An arginine on a helix of the target, a Toprim domain-containing protein from Nitrososphaerota, stood out at the site, lying beside a small hydrophobic patch on a face rich in basic residues. The binder was a 75-residue minibinder with three helices. All structures and all effects on binding were computed, not measured.

Target sequence: MQRRQELTEEVLKIVSDLRAESESGAVILVEGKYDEECLKRLGIKGTILRYNSIKALLSWAENNSTAKLIVLTDLDAEGASIARRIVANLSGRMKEVDVSYMRRLSIVRKVGISEIKDIINVIPESWLVY

Starting binder: DEEDEEERRRRRRRARILLEILIDLFFGFLFSPEALASAADEDEDEEESEDDRRVRRLVDEFFEIQDAIDDFIDQ

Computed backbone of the complex, before any changes:
Amino acid sequence: MQRRQELTEEVLKIVSDLRAESESGAVILVEGKYDEECLKRLGIKGTILRYNSIKALLSWAENNSTAKLIVLTDLDAEGASIARRIVANLSGRMKEVDVSYMRRLSIVRKVGISEIKDIINVIPESWLVY
Amino acid sequence: DEEDEEERRRRRRRARILLEILIDLFFGFLFSPEALASAADEDEDEEESEDDRRVRRLVDEFFEIQDAIDDFIDQ
């Protein structure tokens, strides 16, 4: 009981911070469309990118170099590999590339969640939008 | 008894602190300049390097350890 409530409270704080980042112009990058849909249901209203390839991302970065990019790939080995590629290729090309939200969200693994799209499963229905 | 319960709470608290430190250290390593040197490749068609395979294994092992420690803390 208290374990799940503590997890939910921590995730809600992280989501609240992500909302504020997005409202301030940060761009959030996820792996797929269901991750994007999850973030929208969590109230993220700014730009959300879906990862396709490093080439596509570099092209986007050329026109968005002053943006803050928040990397939010899945919390598993493949997602970490993608995040590492993004940071390595975008360092020096963008004002800021932030991977700290992946670290903060890793706590959801204690309830078996490793994909961003499933974070919604620990969020109260009253917090969800549309 | 009460002393046993308090000792278990102290052990869980210590384990949580250690886990947080390990997570911070691991993410710091994962994205350190030295670790990222092998990941700086624009060509997505290249085969995964030996270093990439080693890092993937380390990430898998770390998440398994994190999961195991979380299970221990919750017992």
């Amino acid at each position: 009981m208290q374990r799940r409530q503590e997890l939910t409270e921590e995730v809600l704080k992280i989501v609240s911070d992500l909302r504020a980042e997005s409202e301030s112009g940060a761009v959030i990058l996820v792996e797929g469309k269901y991750d994007e849909e999850c973030l929208k249901r969590l109230g993220i209203k700014g730009t959300i990118l879906r990862y396709n390839s490093i080439k596509a991302l570099l092209s986007w970065a050329e026109n968005n170099s002053t943006a803050k990019l928040i990397v939010l790939t899945d919390l598993d080995a493949e997602g970490a590999s993608i995040a590492r590629r993004i940071v390595a290729n975008l360092s020096g090309r963008m004002k800021e590339v932030d991977v700290s939200y992946m670290r903060r969200l890793s706590i959801v693994r204690k309830v078996g969640i490793s994909e961003i799209k499933d974070i919604i499963n620990v969020i109260p229905e009253s917090w969800l939008v549309y | 008894d009460e002393e046993d319960e308090e000792e278990r709470r102290r052990r869980r608290r210590r384990a949580r602190i250690l886990l947080e430190i390990l997570i911070d250290l691991f993410f710091g390593f994962l994205f350190s300049p030295e670790a990222l040197a092998s990941a700086a490749d624009e060509d997505e068609d290249e085969e995964e390097s030996e270093d990439d395979r080693r890092v993937r294994r380390l990430v898998d092992e770390f998440f398994e350890i994190q999961d195991a420690i979380d299970d221990f803390i919750d017992q």

Changes were made only to the binder, each time on the template, the best design so far.

## Round 1

In Phe31Gly/Asp43Arg/Asp74Ser, Phe31 had packed against target Ala83, Arg84, Val87 and Val99, Asp43 had grazed target Arg85, and Asp74 had paired with target Arg3. The model suggested that these changes left affinity far lower than before. No reliable pose emerged. Glycine probably left the hydrophobic patch uncovered, although the lost negative charges may also have mattered.

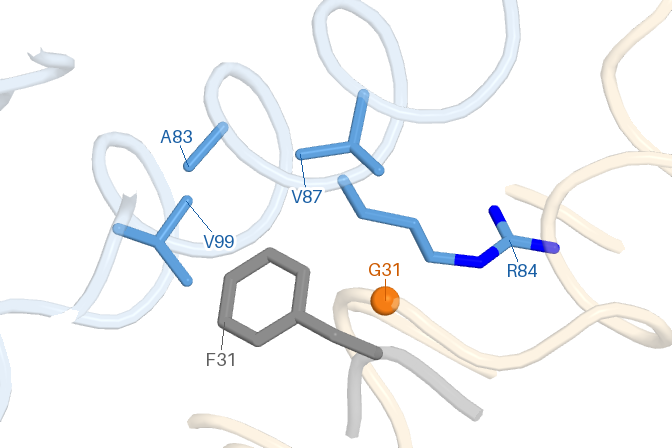
Phe31Gly near target Ala83, Arg84, Val87 and Val99, with the old side chain gray, the new orange and the target blue. Dashes in these pictures mark polar contacts in a single prediction; a bond that most other predictions lack is treated as absent in the text.

## Round 2

Asp43Asn/Glu44Met/Gln66Ala replaced the aspartate near target Arg85, a loop glutamate resting on target Ser53 and a glutamine hydrogen-bonded to the backbone of target Ser106. Predicted affinity stayed about as it was, and the template was kept. Met44 lay against target Leu58, while Asn43 and Ala66 made no steady contact. The Gln66 hydrogen bond thus appeared dispensable here.

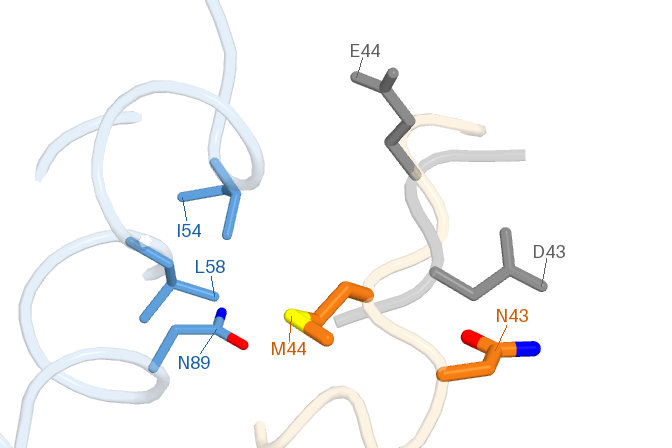
Glu44Met and Asp43Asn near target Ile54, Leu58 and Asn89, with the old binder laid onto the new pose.

## Round 3

Ile23Ala/Gln66Asn shortened the isoleucine packed against target Arg103 and the glutamine that reached target Ser106. The pair was computed to destabilize binding, and the variant could not be placed with confidence. Since position 66 had tolerated alanine, lost packing at 23 was the likelier cause.

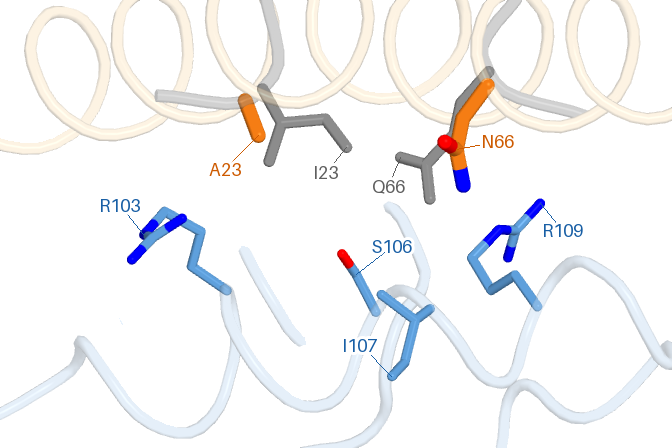
Gln66Asn and Ile23Ala near target Arg103, Ser106, Ile107 and Arg109.

## Round 4

Leu36Phe/Phe63Trp enlarged two side chains. Leu36 had touched target Arg84, Val87 and Ala88, and Phe63 target Leu75, Asp76 and Arg109. The model put affinity below that of the template and gave no dependable pose. Either larger ring may have crowded its site.

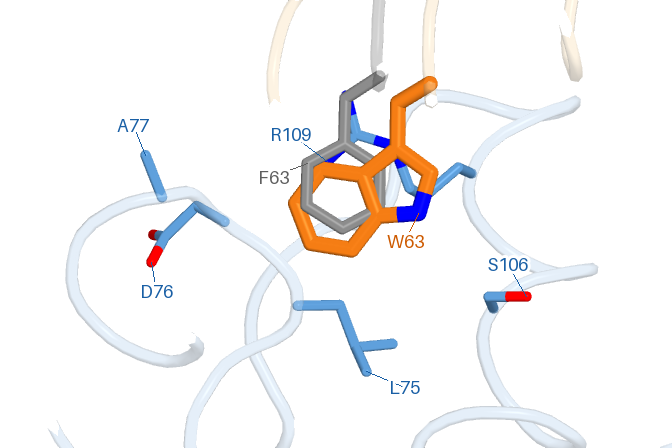
Phe63Trp near target Leu75, Asp76, Ala77, Ser106 and Arg109.

## Round 5

In Arg16Pro/Arg56Asp/Asp67Gln, Arg16 had made no steady contact, Arg56 had rested on target Ala77, and Asp67 had formed a salt bridge with target Arg109. Predicted affinity weakened greatly, and the pose was uncertain. Proline may have disrupted the first helix, and glutamine could not replace the charge that had paired with Arg109.

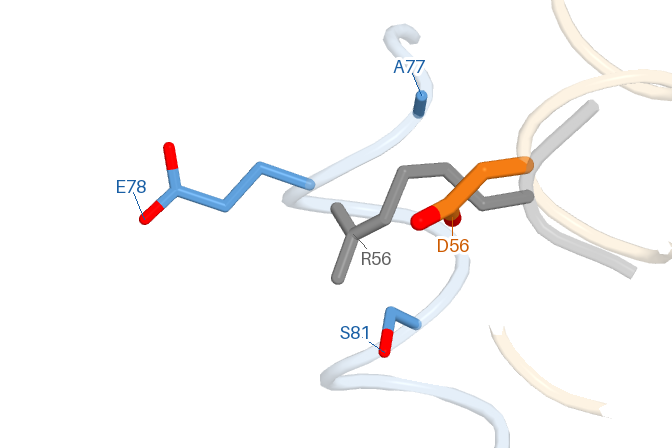
Arg56Asp near target Ala77, Glu78 and Ser81.

## Round 6

Phe31Arg/Gln66Asn altered the ring on the target's hydrophobic patch and the glutamine bonded to target Ser106. The computed verdict was strongly destabilizing, with no trustworthy pose. A positive charge on a nonpolar surface, next to target Arg84, was the probable liability.

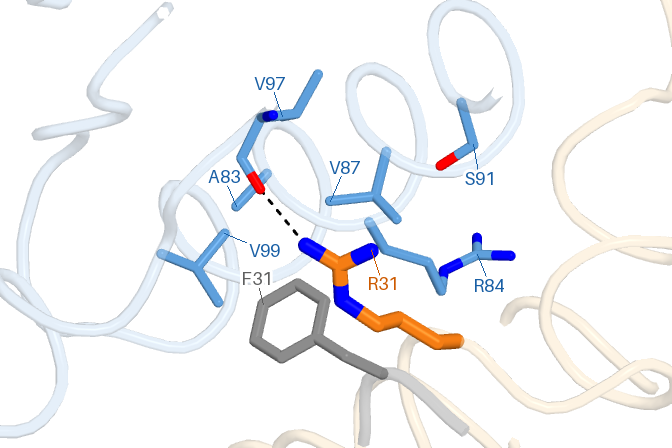
Phe31Arg near target Ala83, Arg84, Val87, Ser91, Val97 and Val99.

## Round 7

In Phe27Asn/Val55Ile/Arg56Tyr, Phe27 had packed on target Met102 and Arg103, Val55 on target Arg84, and Arg56 on target Ala77. According to the model, affinity fell, and no placement was convincing. A small amide would poorly replace a ring against methionine, though the added bulk at 55 and 56 could have contributed.

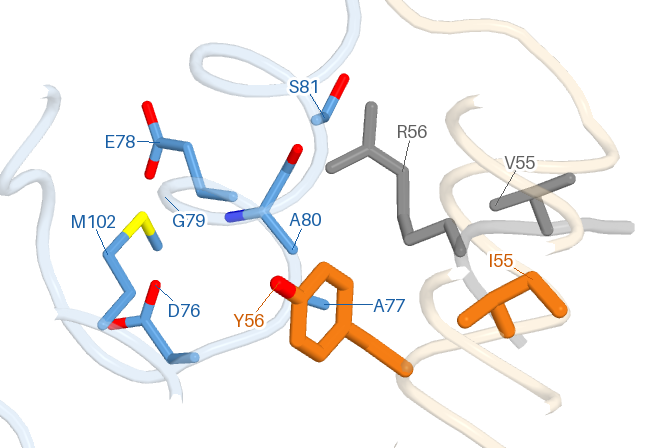
Arg56Tyr and Val55Ile near target Asp76 through Ser81 and Met102, with the variant laid onto the earlier design's pose.

## Round 8

Leu36Asp/Arg56Val replaced the leucine against target Arg84, Val87 and Ala88 and the arginine against target Ala77. The changes were predicted to weaken affinity, and the pose was unresolved. Even on this basic face, a carboxylate probably suited the valine and alanine poorly.

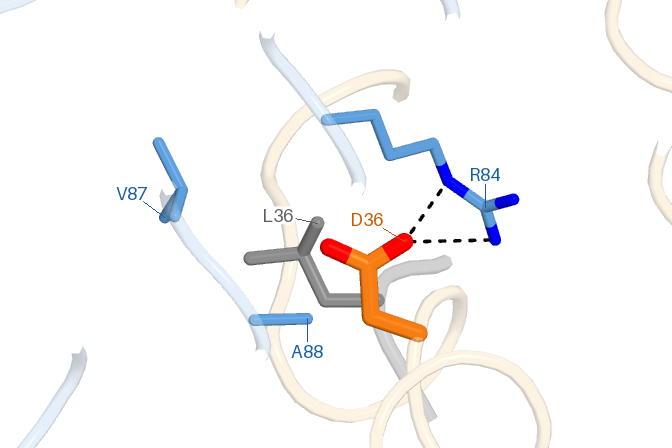
Leu36Asp near target Arg84, Val87 and Ala88.

## Round 9

Phe31Val/Arg56Lys/Asp67Asn involved the ring on the target's hydrophobic patch, the contact with target Ala77 and the salt bridge to target Arg109. The combination was computed to be destabilizing and yielded no secure pose. Like glycine and arginine, valine could not offer a broad nonpolar face at 31, but the lost charge at 67 was another possible cause.

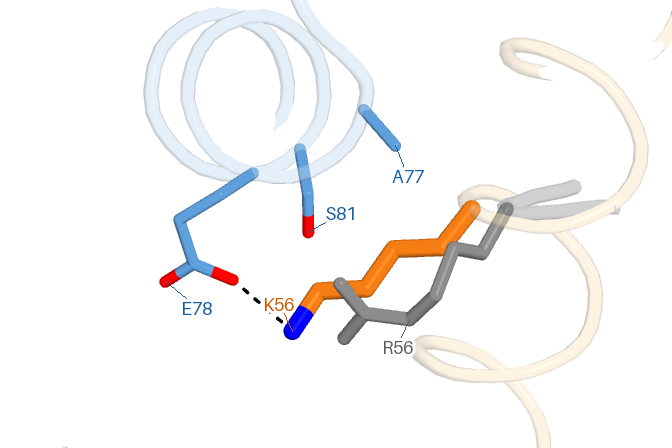
Arg56Lys near target Ala77, Glu78 and Ser81.

## Round 10

In Phe27Tyr/Asp52Glu, Phe27 had lain against target Met102 and Arg103, while Asp52 had made no steady contact. The model suggested far higher affinity than before, and this variant became the template. Tyr27 preserved the ring's packing, and Glu52 formed a salt bridge with target Arg84. The extra methylene plausibly brought the carboxylate within reach, although neither change was tested alone.

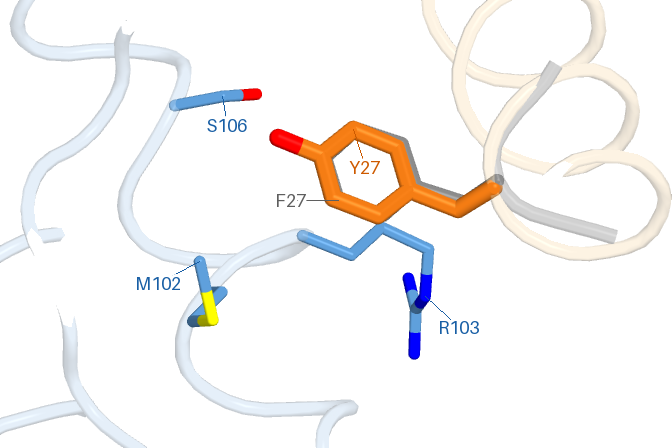
Phe27Tyr near target Met102, Arg103 and Ser106.

## Round 11

Ala39Val/Glu44Asp came next. In the new template, Ala39 touched target Arg84, while Glu44 hydrogen-bonded to target Tyr51 and the Ile54 backbone, packed around Ser53 and paired with Arg85. Predicted affinity was essentially unaffected, so the template stood. Val39 extended its packing to target Arg85 and Ala88, while Asp44 kept only the Tyr51 bond and the salt bridge. Gain and loss may have cancelled.

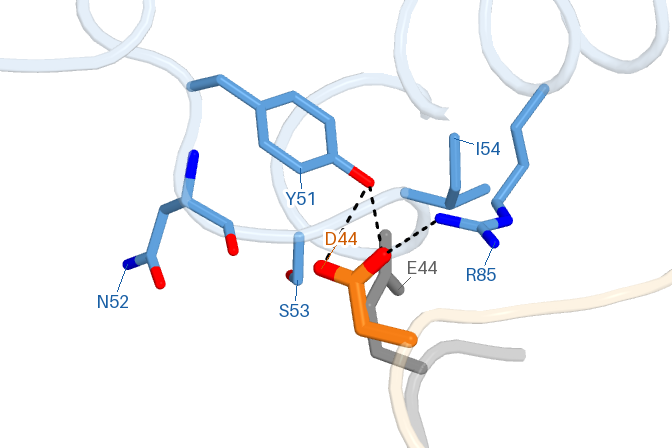
Glu44Asp near target Tyr51, Asn52, Ser53, Ile54 and Arg85.

## Round 12

In Arg12Glu/Leu30Phe, Arg12 had sat near the like charge of target Arg3, and Leu30 had hydrogen-bonded through its backbone to target Arg84. Binding was computed to be greatly destabilized, and no credible pose was found. A bulky ring at 30 may have disturbed the fit around Arg84, though the charge reversal could not be excluded.

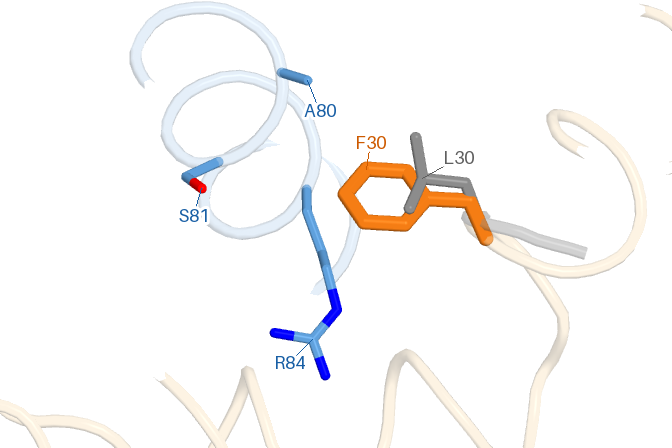
Leu30Phe near target Ala80, Ser81 and Arg84.

## Round 13

Arg12Glu/Val59Leu combined the same reversal near target Arg3 with enlargement of a valine packed on target Ala77 and Ala80. The model indicated lower affinity than the template's. Yet Glu12 paired with target Arg3, Leu59 additionally reached target Ser81, and Phe63 gained contact with target Ala77. These contacts did not explain the decline.

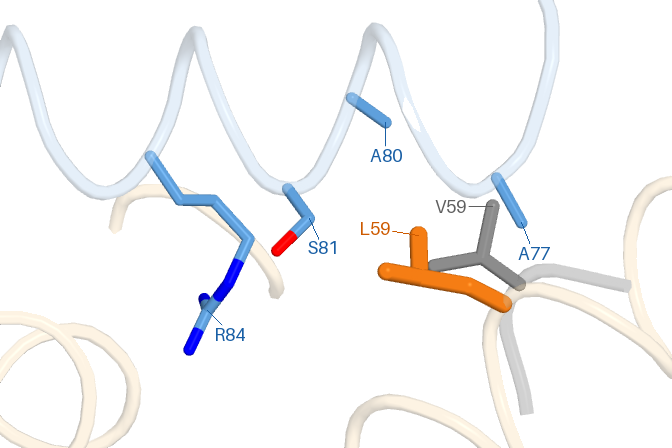
Val59Leu near target Ala77, Ala80, Ser81 and Arg84.

## Round 14

In Ile23Leu/Ala35Ser/Asp60Arg, Ile23 had only brushed target Arg103 and Ser106, Ala35 had made a backbone hydrogen bond to target Arg84, and Asp60 had grazed target Ala77. Predicted affinity improved, and the variant became the template. Leu23 packed on Arg103, Ser35 added a side-chain hydrogen bond to Arg84, and Arg60 remained marginal. Binder Glu20 also gained a salt bridge and a backbone hydrogen bond with Arg103, and Tyr27 reached Ser106. A closer fit around both arginines was the likely reason, though no single change could be credited.

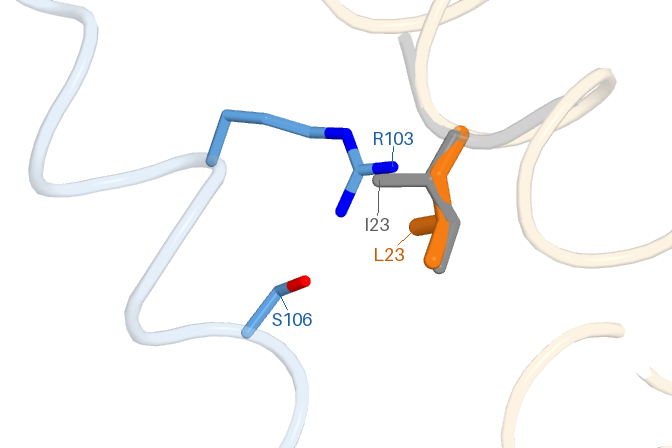
Ile23Leu near target Arg103 and Ser106.

## Round 15

In Ala39Val/Glu42Thr/Glu44Asp, Ala39 had touched target Arg84, Glu42 had skimmed target Ile54 and Asn89, and Glu44 had engaged target Tyr51, Ser53, Ile54 and Arg85. The computed effect on binding was about neutral, and the changes were not kept. Val39 again reached Arg85 and Ala88, Thr42 stayed peripheral, Asp44 retained only its salt bridge, and Leu30 lost its packing on Arg84. The loop's finer contacts seemed to count for little, or were offset by the valine.

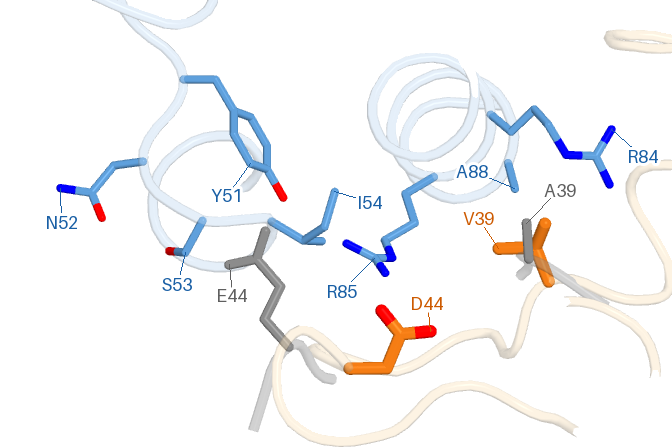
Glu44Asp and Ala39Val near target Tyr51 through Ile54, Arg84, Arg85 and Ala88.

## Round 16

Asp41Thr/Glu48Gln/Phe63Met replaced loop acids in faint contact with target Asn89 and Ser81, respectively, and the ring on target Leu75, Asp76 and Arg109. The model left affinity roughly where it was, and the template remained. Thr41 made a backbone hydrogen bond to Asn89, Gln48 stayed marginal, and Met63 kept the ring's partners. A flexible nonpolar chain could apparently serve at 63.

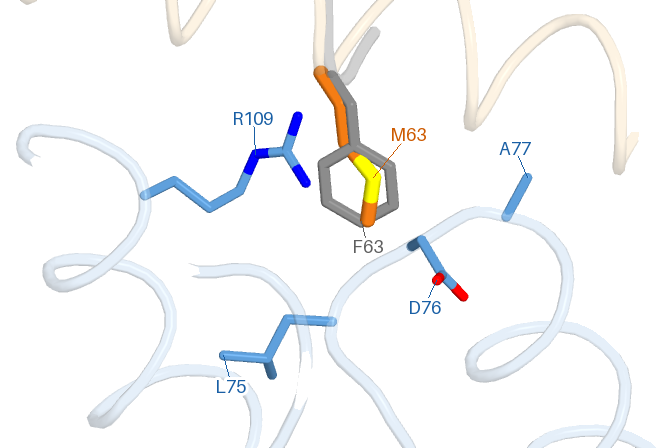
Phe63Met near target Leu75, Asp76, Ala77 and Arg109.

## Round 17

In Val55Ala/Phe63Tyr, Val55 had packed on target Arg84, and Phe63 on target Leu75, Asp76 and Arg109. The pair weakened predicted affinity. Tyr63 kept those partners, but Ala55 scarcely reached Arg84. Elsewhere, Val59 gained packing on target Ala80 and Gln66 a hydrogen bond to target Ser106, while Glu20 lost its backbone bond to target Arg103 and Tyr27 left Ser106. Reduced packing at 55, or a shift caused by the larger ring, may have been responsible.

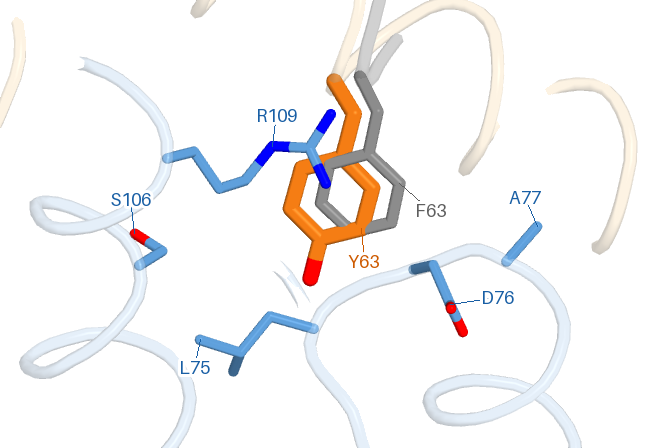
Phe63Tyr near target Leu75, Asp76, Ala77, Ser106 and Arg109.

## The resulting design

The best design was that of round 14, carrying Ile23Leu/Phe27Tyr/Ala35Ser/Asp52Glu/Asp60Arg. Its interface was modelled with confidence, and its predicted binding far exceeded that of the starting binder.

Final binder: DEEDEEERRRRRRRARILLEILLDLFYGFLFSPESLASAADEDEDEEESEDERRVRRLVREFFEIQDAIDDFIDQ

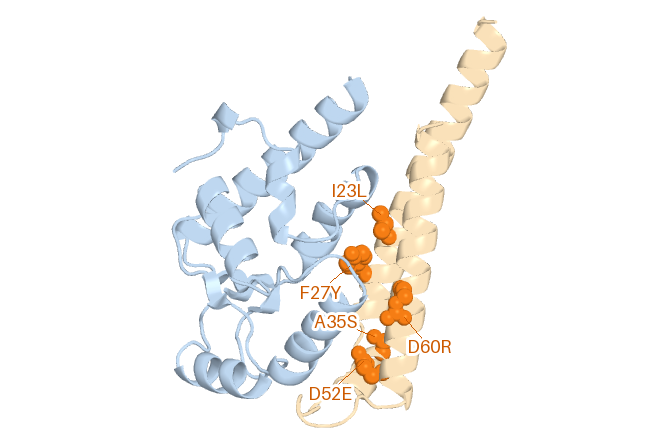
The final complex, with the target pale blue, the binder pale orange and the side chains that differ from the start as orange spheres.

## What the predictions favored

The predictions favored a binder that surrounded the target's arginines with both nonpolar packing and polar partners. Target Arg84 was central, with binder Leu30, Phe31, Leu36, Ala39 and Val55 against it, Ser35 hydrogen-bonded to it and Glu52 paired with its charge. Phe31 and Leu36 also covered the adjoining hydrophobic patch around target Val87. Target Arg103 was met by leucine at 23, an aromatic ring at 27 and acids at 20 and 24. Target Arg109 took an acid at 67 and a nonpolar group at 63, either phenylalanine or methionine. Loop positions 41 to 44 and 48 appeared tolerant.

Because changes always came in combination, the cautions remained inferences. The predictions disfavored designs with small or charged residues at 31, aspartate at 36, shortened side chains at 23, 27 or 55, a neutral amide at 67, proline in the first helix, or added bulk at 30, 36, 59 or 63. Every variant that replaced Arg56 or put glutamate at 12 also fared worse, so an extra salt bridge did not by itself ensure better predicted binding.